Reshaping a nanobody against gamma-glutamylcyclotransferase

The target is a bacterial gamma-glutamylcyclotransferase: MDNSADRLVDVFFYGLYMDPELLQSRGVTPRNPRTGVLPGYRLRIGRMATLLRVPHGEAHGIVYALTHEELNSLYWGAGLDAYVAEPVTVRTSADGSVAALCCNLLVPPDDEEENPAYLGKLNQCMTRLGLPLPGL

The starting nanobody, numbered sequentially, is: QVQLVQSGGGLVQAGGSLRLSCAASVRTFSNFLMGWYRQAPGKQRELVADIQPSGNTRYADSGKGRFTISRDNAKNTVYLQMNRLKPEDTAVYYCHADGGGFSGEEAWGQGTQVTVSS

This is the structural model for those sequences.
Amino acid sequence: MDNSADRLVDVFFYGLYMDPELLQSRGVTPRNPRTGVLPGYRLRIGRMATLLRVPHGEAHGIVYALTHEELNSLYWGAGLDAYVAEPVTVRTSADGSVAALCCNLLVPPDDEEENPAYLGKLNQCMTRLGLPLPGL
Amino acid sequence: QVQLVQSGGGLVQAGGSLRLSCAASVRTFSNFLMGWYRQAPGKQRELVADIQPSGNTRYADSGKGRFTISRDNAKNTVYLQMNRLKPEDTAVYYCHADGGGFSGEEAWGQGTQVTVSS
Repeated sequence: MDNSADRLVDVFFYGLYMDPELLQSRGVTPRNPRTGVLPGYRLRIGRMATLLRVPHGEAHGIVYALTHEELNSLYWGAGLDAYVAEPVTVRTSADGSVAALCCNLLVPPDDEEENPAYLGKLNQCMTRLGLPLPGL
Repeated sequence: QVQLVQSGGGLVQAGGSLRLSCAASVRTFSNFLMGWYRQAPGKQRELVADIQPSGNTRYADSGKGRFTISRDNAKNTVYLQMNRLKPEDTAVYYCHADGGGFSGEEAWGQGTQVTVSS
């Protein structure tokens, strides 16, 4: 029966958790990878990364299938209560469009916040995945 | 920037016990994956144990059943309890902090020598 703790949900990742080894280090098994683009959002890297809603924006990333327990353990089980899950529609080359959860900060980073080390790591990750760099 | 300060270690006879401590200078300690690694002379640094923000633990085979990792989020501290120590456990032990995919922060402690005499 599909209604169980093993039920999967698609999650769109846009930050360092696009790296499957980093997810595995956190006890998460990333399944069924699908690169894609999320229209209407743009990446913002403050102390922590988030997407912001921006007209005509695009955010590149990857969809993985996770259990709900795995998703909880990455965010709320880890005390990252500032993140909320939002439903989004991701355009993928393989499946057209897929419904996914995307976890973002409701309180955006202050304009002065920056994290160049994060951006450097993210650029390396996105290059390995063949994704357009965010141009930040 | 995360800074990690280790304490504990030293010389102990085989069969003895030691407890290593590592204190973090960060407000978001509870979000970090914390771990202990060790490096013997001429060898690669290897994982000994780590502990997730959730409290879930993982142990390398070499210390499984003898070593226990724990964390105290109120004190921003992670511990490694090492029991029934063997001469093979002689190494420099390093604390490690990993901020994960949200902040990308990573830090290592200064290292502490553990020497187990036969």

All structures and binding effects here are model predictions, so experiments might show something different.

Problem 1. After S54Q/G101Y, how well does the nanobody bind?

Solution. Probably far less well, and no reliable pose emerges. Binder Ser54 in CDR2 only grazes target Gly77, while Gly101 in CDR3 hydrogen-bonds through its backbone to target Tyr17 and Tyr118. A tyrosine may not fit there, though the round cannot separate the replacements.

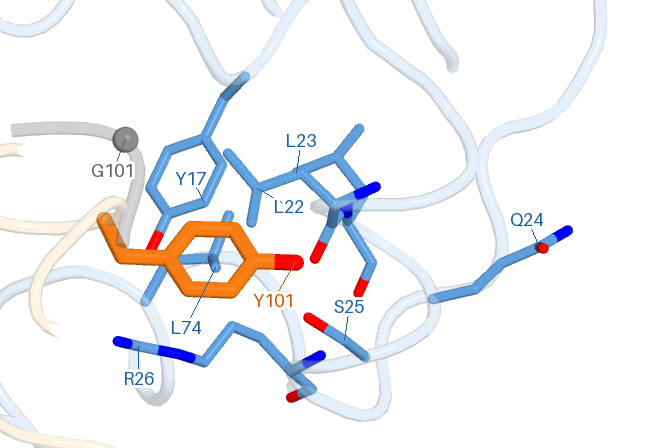
G101Y laid onto the earlier pose near target Tyr17, Leu22 and Arg26, with the old side chain gray, the new orange and target residues blue. The close-ups each come from a single predicted structure, whose polar contacts are dashed; the text goes by what most predictions agree on, which may be fewer bonds.

Problem 2. Is binding gained or reduced with F32Y?

Solution. Neither; predicted binding is about unchanged. In CDR1, Phe32 merely brushes target Arg26, and tyrosine makes no lasting contact. Binder Asp98 gains a salt bridge to that arginine without evident benefit. The starting design remains the running best.

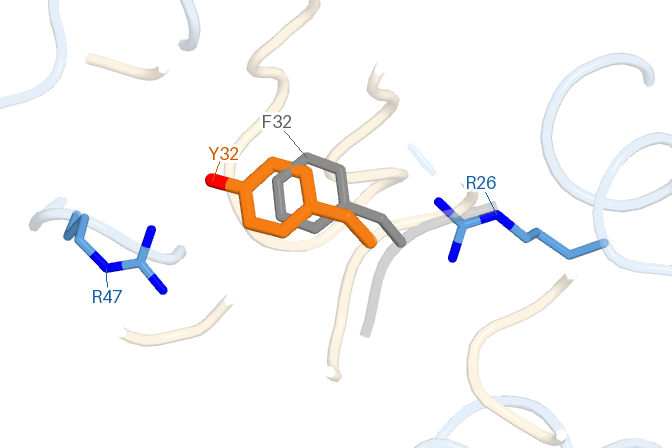
F32Y beside target Arg26 and Arg47.

Problem 3. Suppose S54R/G101Q is introduced. What happens to binding?

Solution. Predicted binding decreases sharply, again without a dependable pose. Both failed pairs remove binder Gly101, suggesting that the loop needs glycine's small size or flexibility, although position 54 changes each time too.

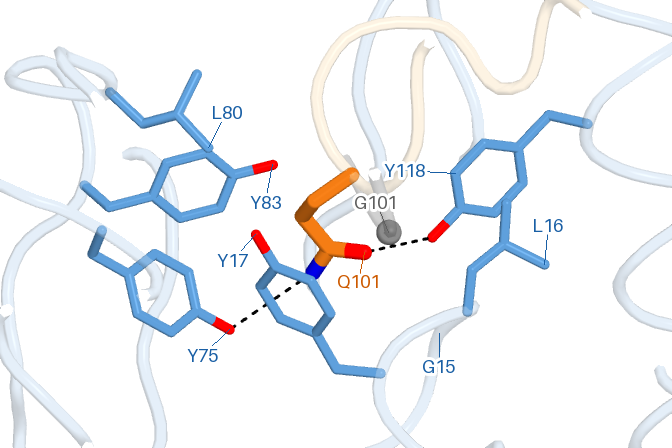
G101Q among target Leu16, Tyr17 and Tyr118.

Problem 4. Will the target be bound less tightly after G100K/G101N?

Solution. Yes, much less tightly in the prediction, which finds no settled pose. Binder Gly100 lightly touches target Leu16, Tyr17, Leu22 and Arg26. Losing Gly101 now accompanies failure even with Ser54 intact, strengthening the suspicion about that glycine.

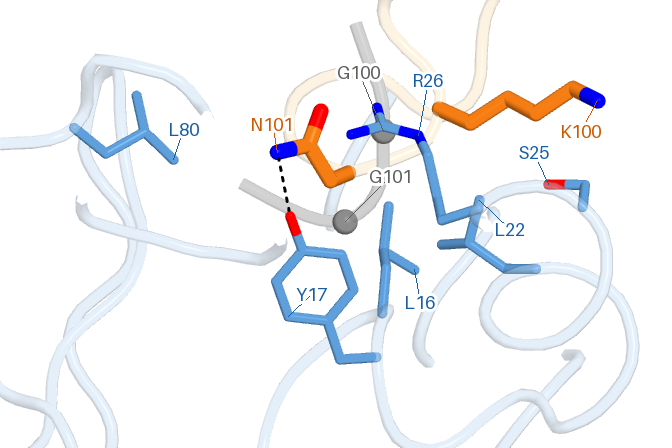
G100K/G101N near target Tyr17, Leu22 and Arg26.

Problem 5. Does the G100D variant bind more tightly than the running best?

Solution. No, it is predicted to bind less tightly. The aspartate packs against target Tyr17 and Arg26, forming a hydrogen bond and a salt bridge respectively, and binder Ser54 gains contacts. However, binder Leu33 and Asp98 lose their hold on Arg26, and Gly101 its bond to Tyr17. The new contacts seem to displace more useful ones.

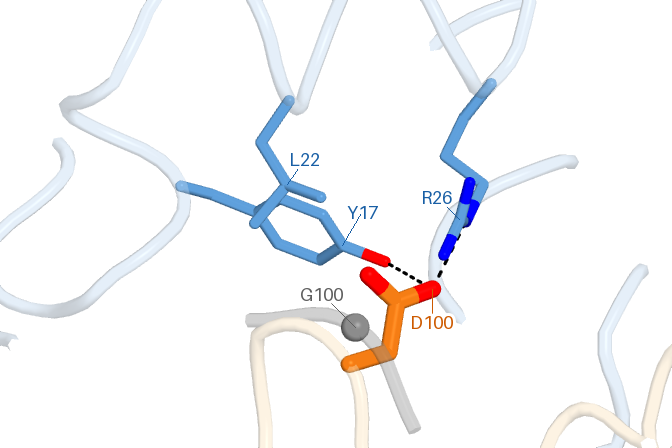
G100D with target Tyr17, Leu22 and Arg26.

Problem 6. Would you call the F102I variant a stronger or weaker binder?

Solution. Stronger, as modelled, so it becomes the running best. In CDR3, Phe102 nestles among target Tyr17, Met48, Leu74, Tyr75, Leu80 and Tyr83, with a backbone hydrogen bond to target Ala49. Isoleucine keeps everything except Leu74. Its compact, branched shape may suit this hydrophobic pocket better, though the contacts alone do not explain the gain.

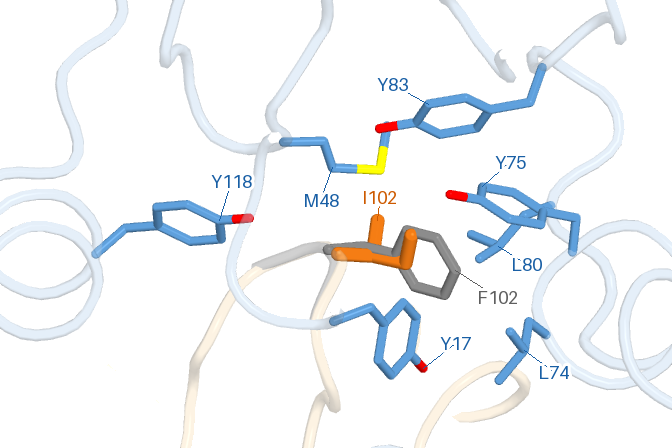
F102I among target Tyr17, Met48, Leu74, Tyr75, Leu80 and Tyr83.

Problem 7. After S30G/L33N, how well does the nanobody bind?

Solution. Probably less well. In CDR1, position 30 skims target Ala78 either way, but Asn33 gives up most of leucine's packing against target Arg26. Losing that nonpolar contact is the likelier cause.

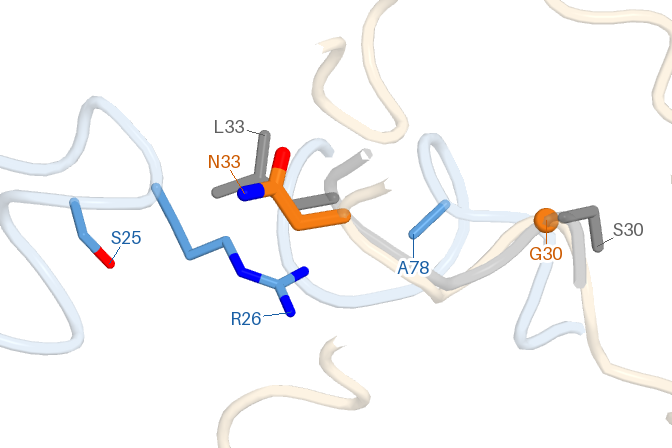
S30G/L33N near target Ser25, Arg26 and Ala78.

Problem 8. Is binding gained or reduced with N31R/G100K?

Solution. Greatly reduced, the prediction says, with no trustworthy pose. Binder Asn31 packs against target Leu80 and hydrogen-bonds through its backbone to target Arg26. Arginine may be too long there, but the lysine could also contribute.

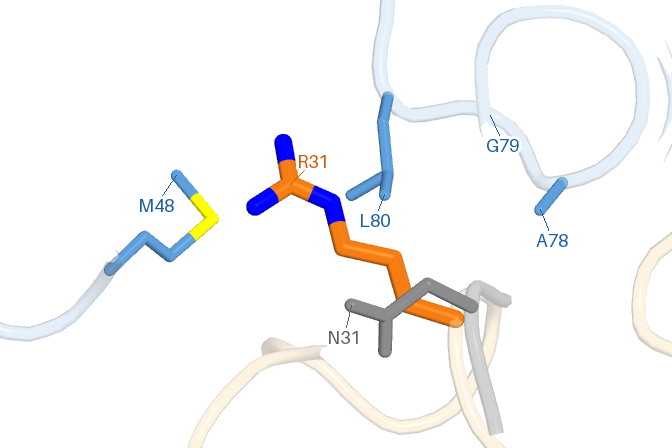
N31R near target Met48, Ala78 and Leu80.

Problem 9. Suppose I102G/E105L is introduced. What happens to binding?

Solution. Predicted binding falls steeply. Glycine leaves the hydrophobic pocket unfilled, and leucine cannot keep binder Glu105's salt bridge to target Arg47. Binder Gly101 also loses both tyrosine hydrogen bonds. Either replacement could be costly.

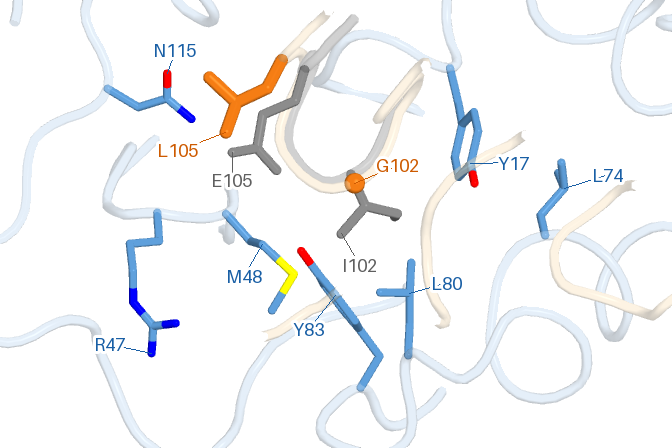
I102G/E105L with target Tyr17, Arg47, Met48 and Leu80.

Problem 10. Will the target be bound less tightly after G100L/I102R?

Solution. Yes, far less tightly by prediction. Binder Leu100 packs against target Tyr17 and Arg26. Binder Arg102 hydrogen-bonds to the backbone of target Leu74 and Tyr75 but no longer rests on Tyr17 or Leu80, and binder Asn31 and Gln52 lose contacts. Burying a charge in a greasy pocket plausibly accounts for part of the loss.

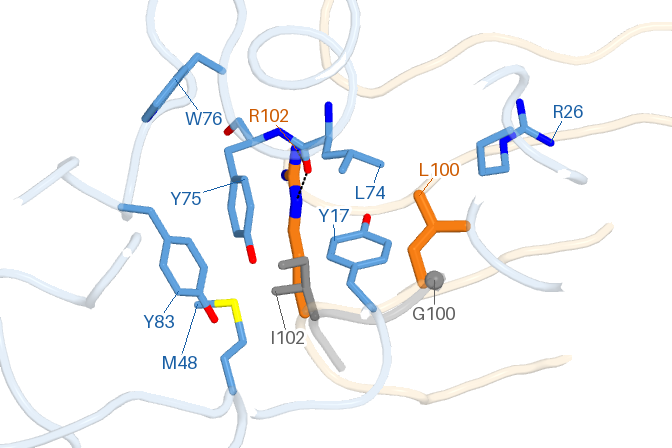
G100L/I102R with target Tyr17, Arg26, Leu74 and Tyr75.

Problem 11. Does the G100K/G104W variant bind more tightly than the running best?

Solution. No, much less tightly as computed, and its placement is uncertain. In CDR3, Gly104 makes a backbone hydrogen bond to target Lys121, a close approach that tryptophan might obstruct. The lysine's share is again unresolved.

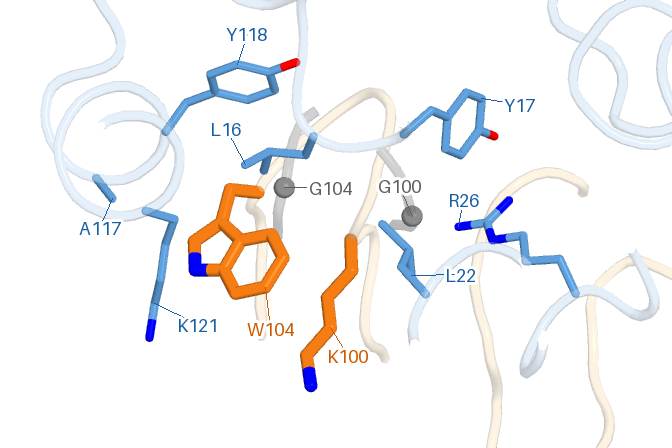
G100K/G104W near target Leu22, Tyr118 and Lys121.

Problem 12. Would G104T make a stronger or weaker binder?

Solution. A far weaker one is predicted, with no convincing pose. Even a modest side chain, introduced alone, is disruptive, suggesting that the approach to target Lys121 requires glycine's size or backbone freedom.

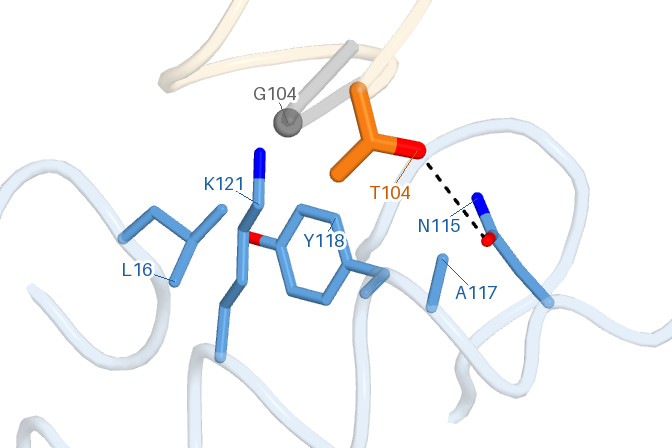
G104T near target Asn115, Tyr118 and Lys121.

Problem 13. After T28G/S54Q, how well does the nanobody bind?

Solution. Probably better, and both replacements join F102I in the running best. Binder Gln54 reaches farther than serine, packing against target Ser73 and hydrogen-bonding to its backbone. In CDR1, Gly28 drops threonine's faint touch on target Arg47, while binder Arg27 gains a backbone hydrogen bond to it. Binder Glu106 also pairs with target Lys121. Neither replacement can claim sole credit, but round 1's failure now points more firmly to G101Y.

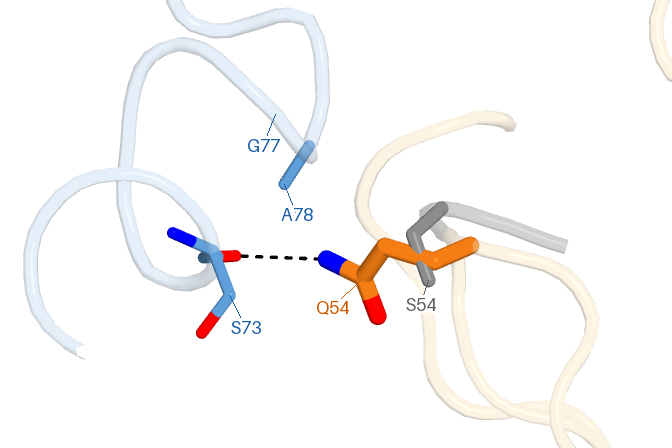
S54Q beside target Ser73, Gly77 and Ala78.

Problem 14. Is binding gained or reduced with S30N/G100K?

Solution. Gained, according to the prediction, and both replacements are kept. Binder Asn30 still just grazes target Ala78, while Lys100 lies against target Leu22, probably using its nonpolar stem. Binder Asn31 gains a hydrogen bond to Ala78's backbone, and Ser103 packs against target Arg47. Yet binder Gly101 loses its tyrosine bonds and Ile102 leaves target Tyr17, so those contacts appear dispensable. Earlier G100K failures may reflect its partner replacements or the different background.

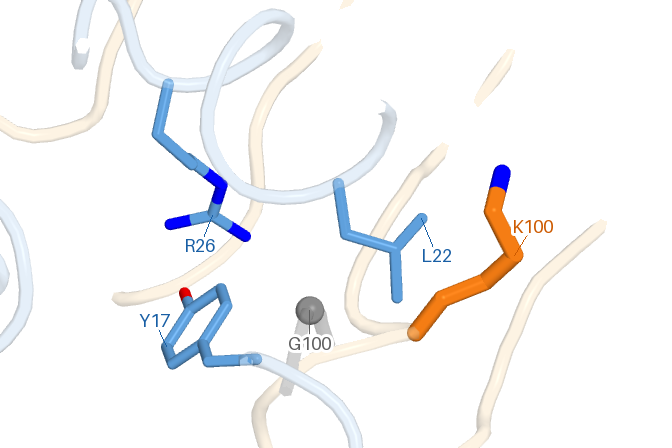
G100K with target Tyr17, Leu22 and Arg26.

Problem 15. Suppose L33M is introduced. What happens to binding?

Solution. It is expected to decrease. Binder Leu33 now rests on target Ser25, and methionine does likewise, so the contacts offer no explanation. Leucine's branched shape may simply fit best, which would also agree with round 7.

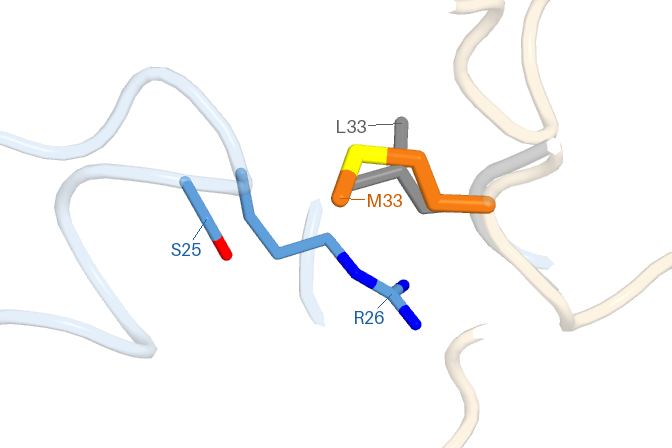
L33M beside target Ser25 and Arg26.

Problem 16. Will the target be bound less tightly after N30S/Q52L?

Solution. Yes, predicted binding is much weaker, and no clear pose remains. Serine was tolerated at position 30 before, so suspicion falls on CDR2. There Gln52 packs against target Arg26 and hydrogen-bonds to target Ser25's backbone, a bond that leucine's side chain cannot make.

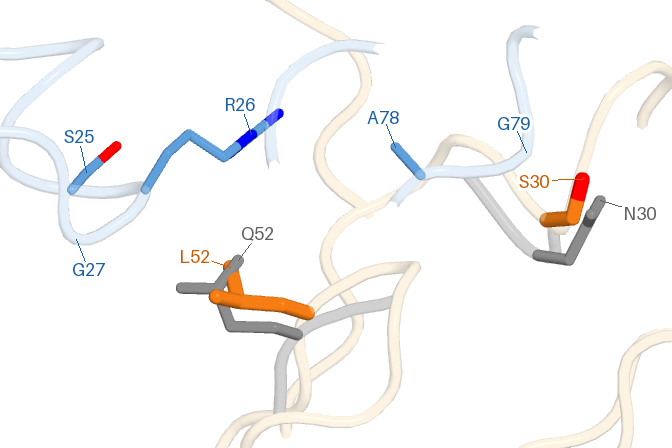
N30S/Q52L near target Ser25, Arg26 and Ala78.

Problem 17. Does the G99E/G104E variant bind more tightly than the running best?

Solution. No, far less tightly in the model. Binder Glu104 packs against target Leu16, Tyr118 and Lys121, forming a salt bridge with the lysine. But the pose shifts: position 99 drifts from target Arg26 toward Leu80, and binder Arg27, Asn31 and Leu33 lose contacts. This fits the earlier signs that position 104 tolerates side chains poorly.

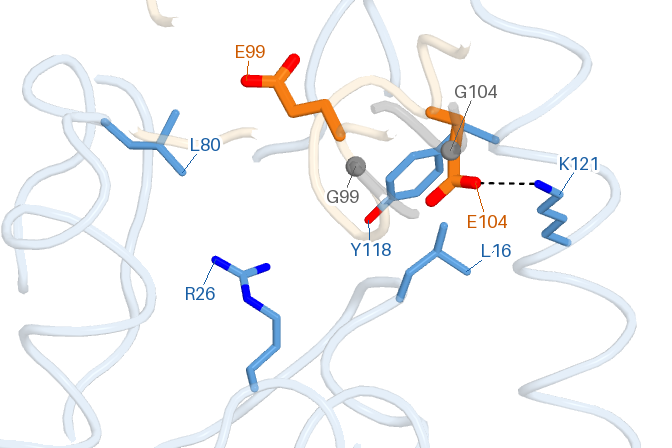
G99E/G104E with target Arg26, Leu80, Tyr118 and Lys121.

Problem 18. Would you call the G99D/K100E variant stronger or weaker?

Solution. Weaker, by prediction. Binder Asp99 forms a salt bridge with target Arg26, and Glu100 forms one with target Lys121 while still touching Leu22. Binder Ile102 regains packing, but Arg27 and Ser103 both lose target Arg47, which may outweigh these gains.

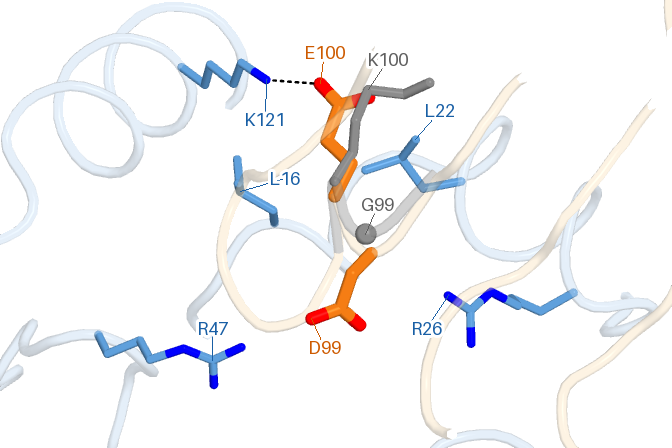
G99D/K100E with target Leu22, Arg26, Arg47 and Lys121.

The best design overall comes from round 14 and carries T28G/S30N/S54Q/G100K/F102I. It is predicted to bind far better than the start, with a confidently modelled interface.

Its sequence is: QVQLVQSGGGLVQAGGSLRLSCAASVRGFNNFLMGWYRQAPGKQRELVADIQPQGNTRYADSGKGRFTISRDNAKNTVYLQMNRLKPEDTAVYYCHADGKGISGEEAWGQGTQVTVSS

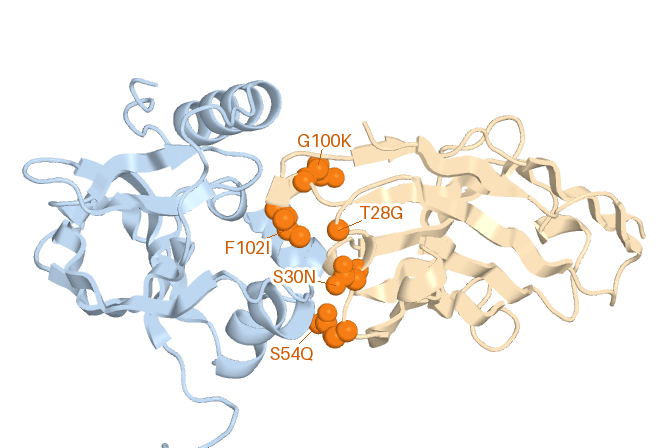
The final complex, with the target pale blue, the binder pale orange and side chains that differ from the start as orange spheres.

The predictions favor a binder whose CDR3 places a compact hydrophobic side chain, Ile102, against target Met48 and Leu80, with glycines retained at 101 and 104. Binder Lys100 lies on target Leu22, while Ser103 and acidic Glu105 join the backbone of Arg27 in holding target Arg47.

Around target Ser25 and Arg26, they favor a branched, nonpolar Leu33, a hydrogen-bonding Gln52 and the backbone bond from Asp98. Beside target Gly77 and Ala78, the binder's polar Asn31 and Gln54 and its Pro53 complete the interface.

They disfavor side chains at binder positions 101 and 104, an empty or charged position 102, and acids at 99 or 100. A new salt bridge is no assurance of tighter predicted binding when it comes at the expense of existing contacts.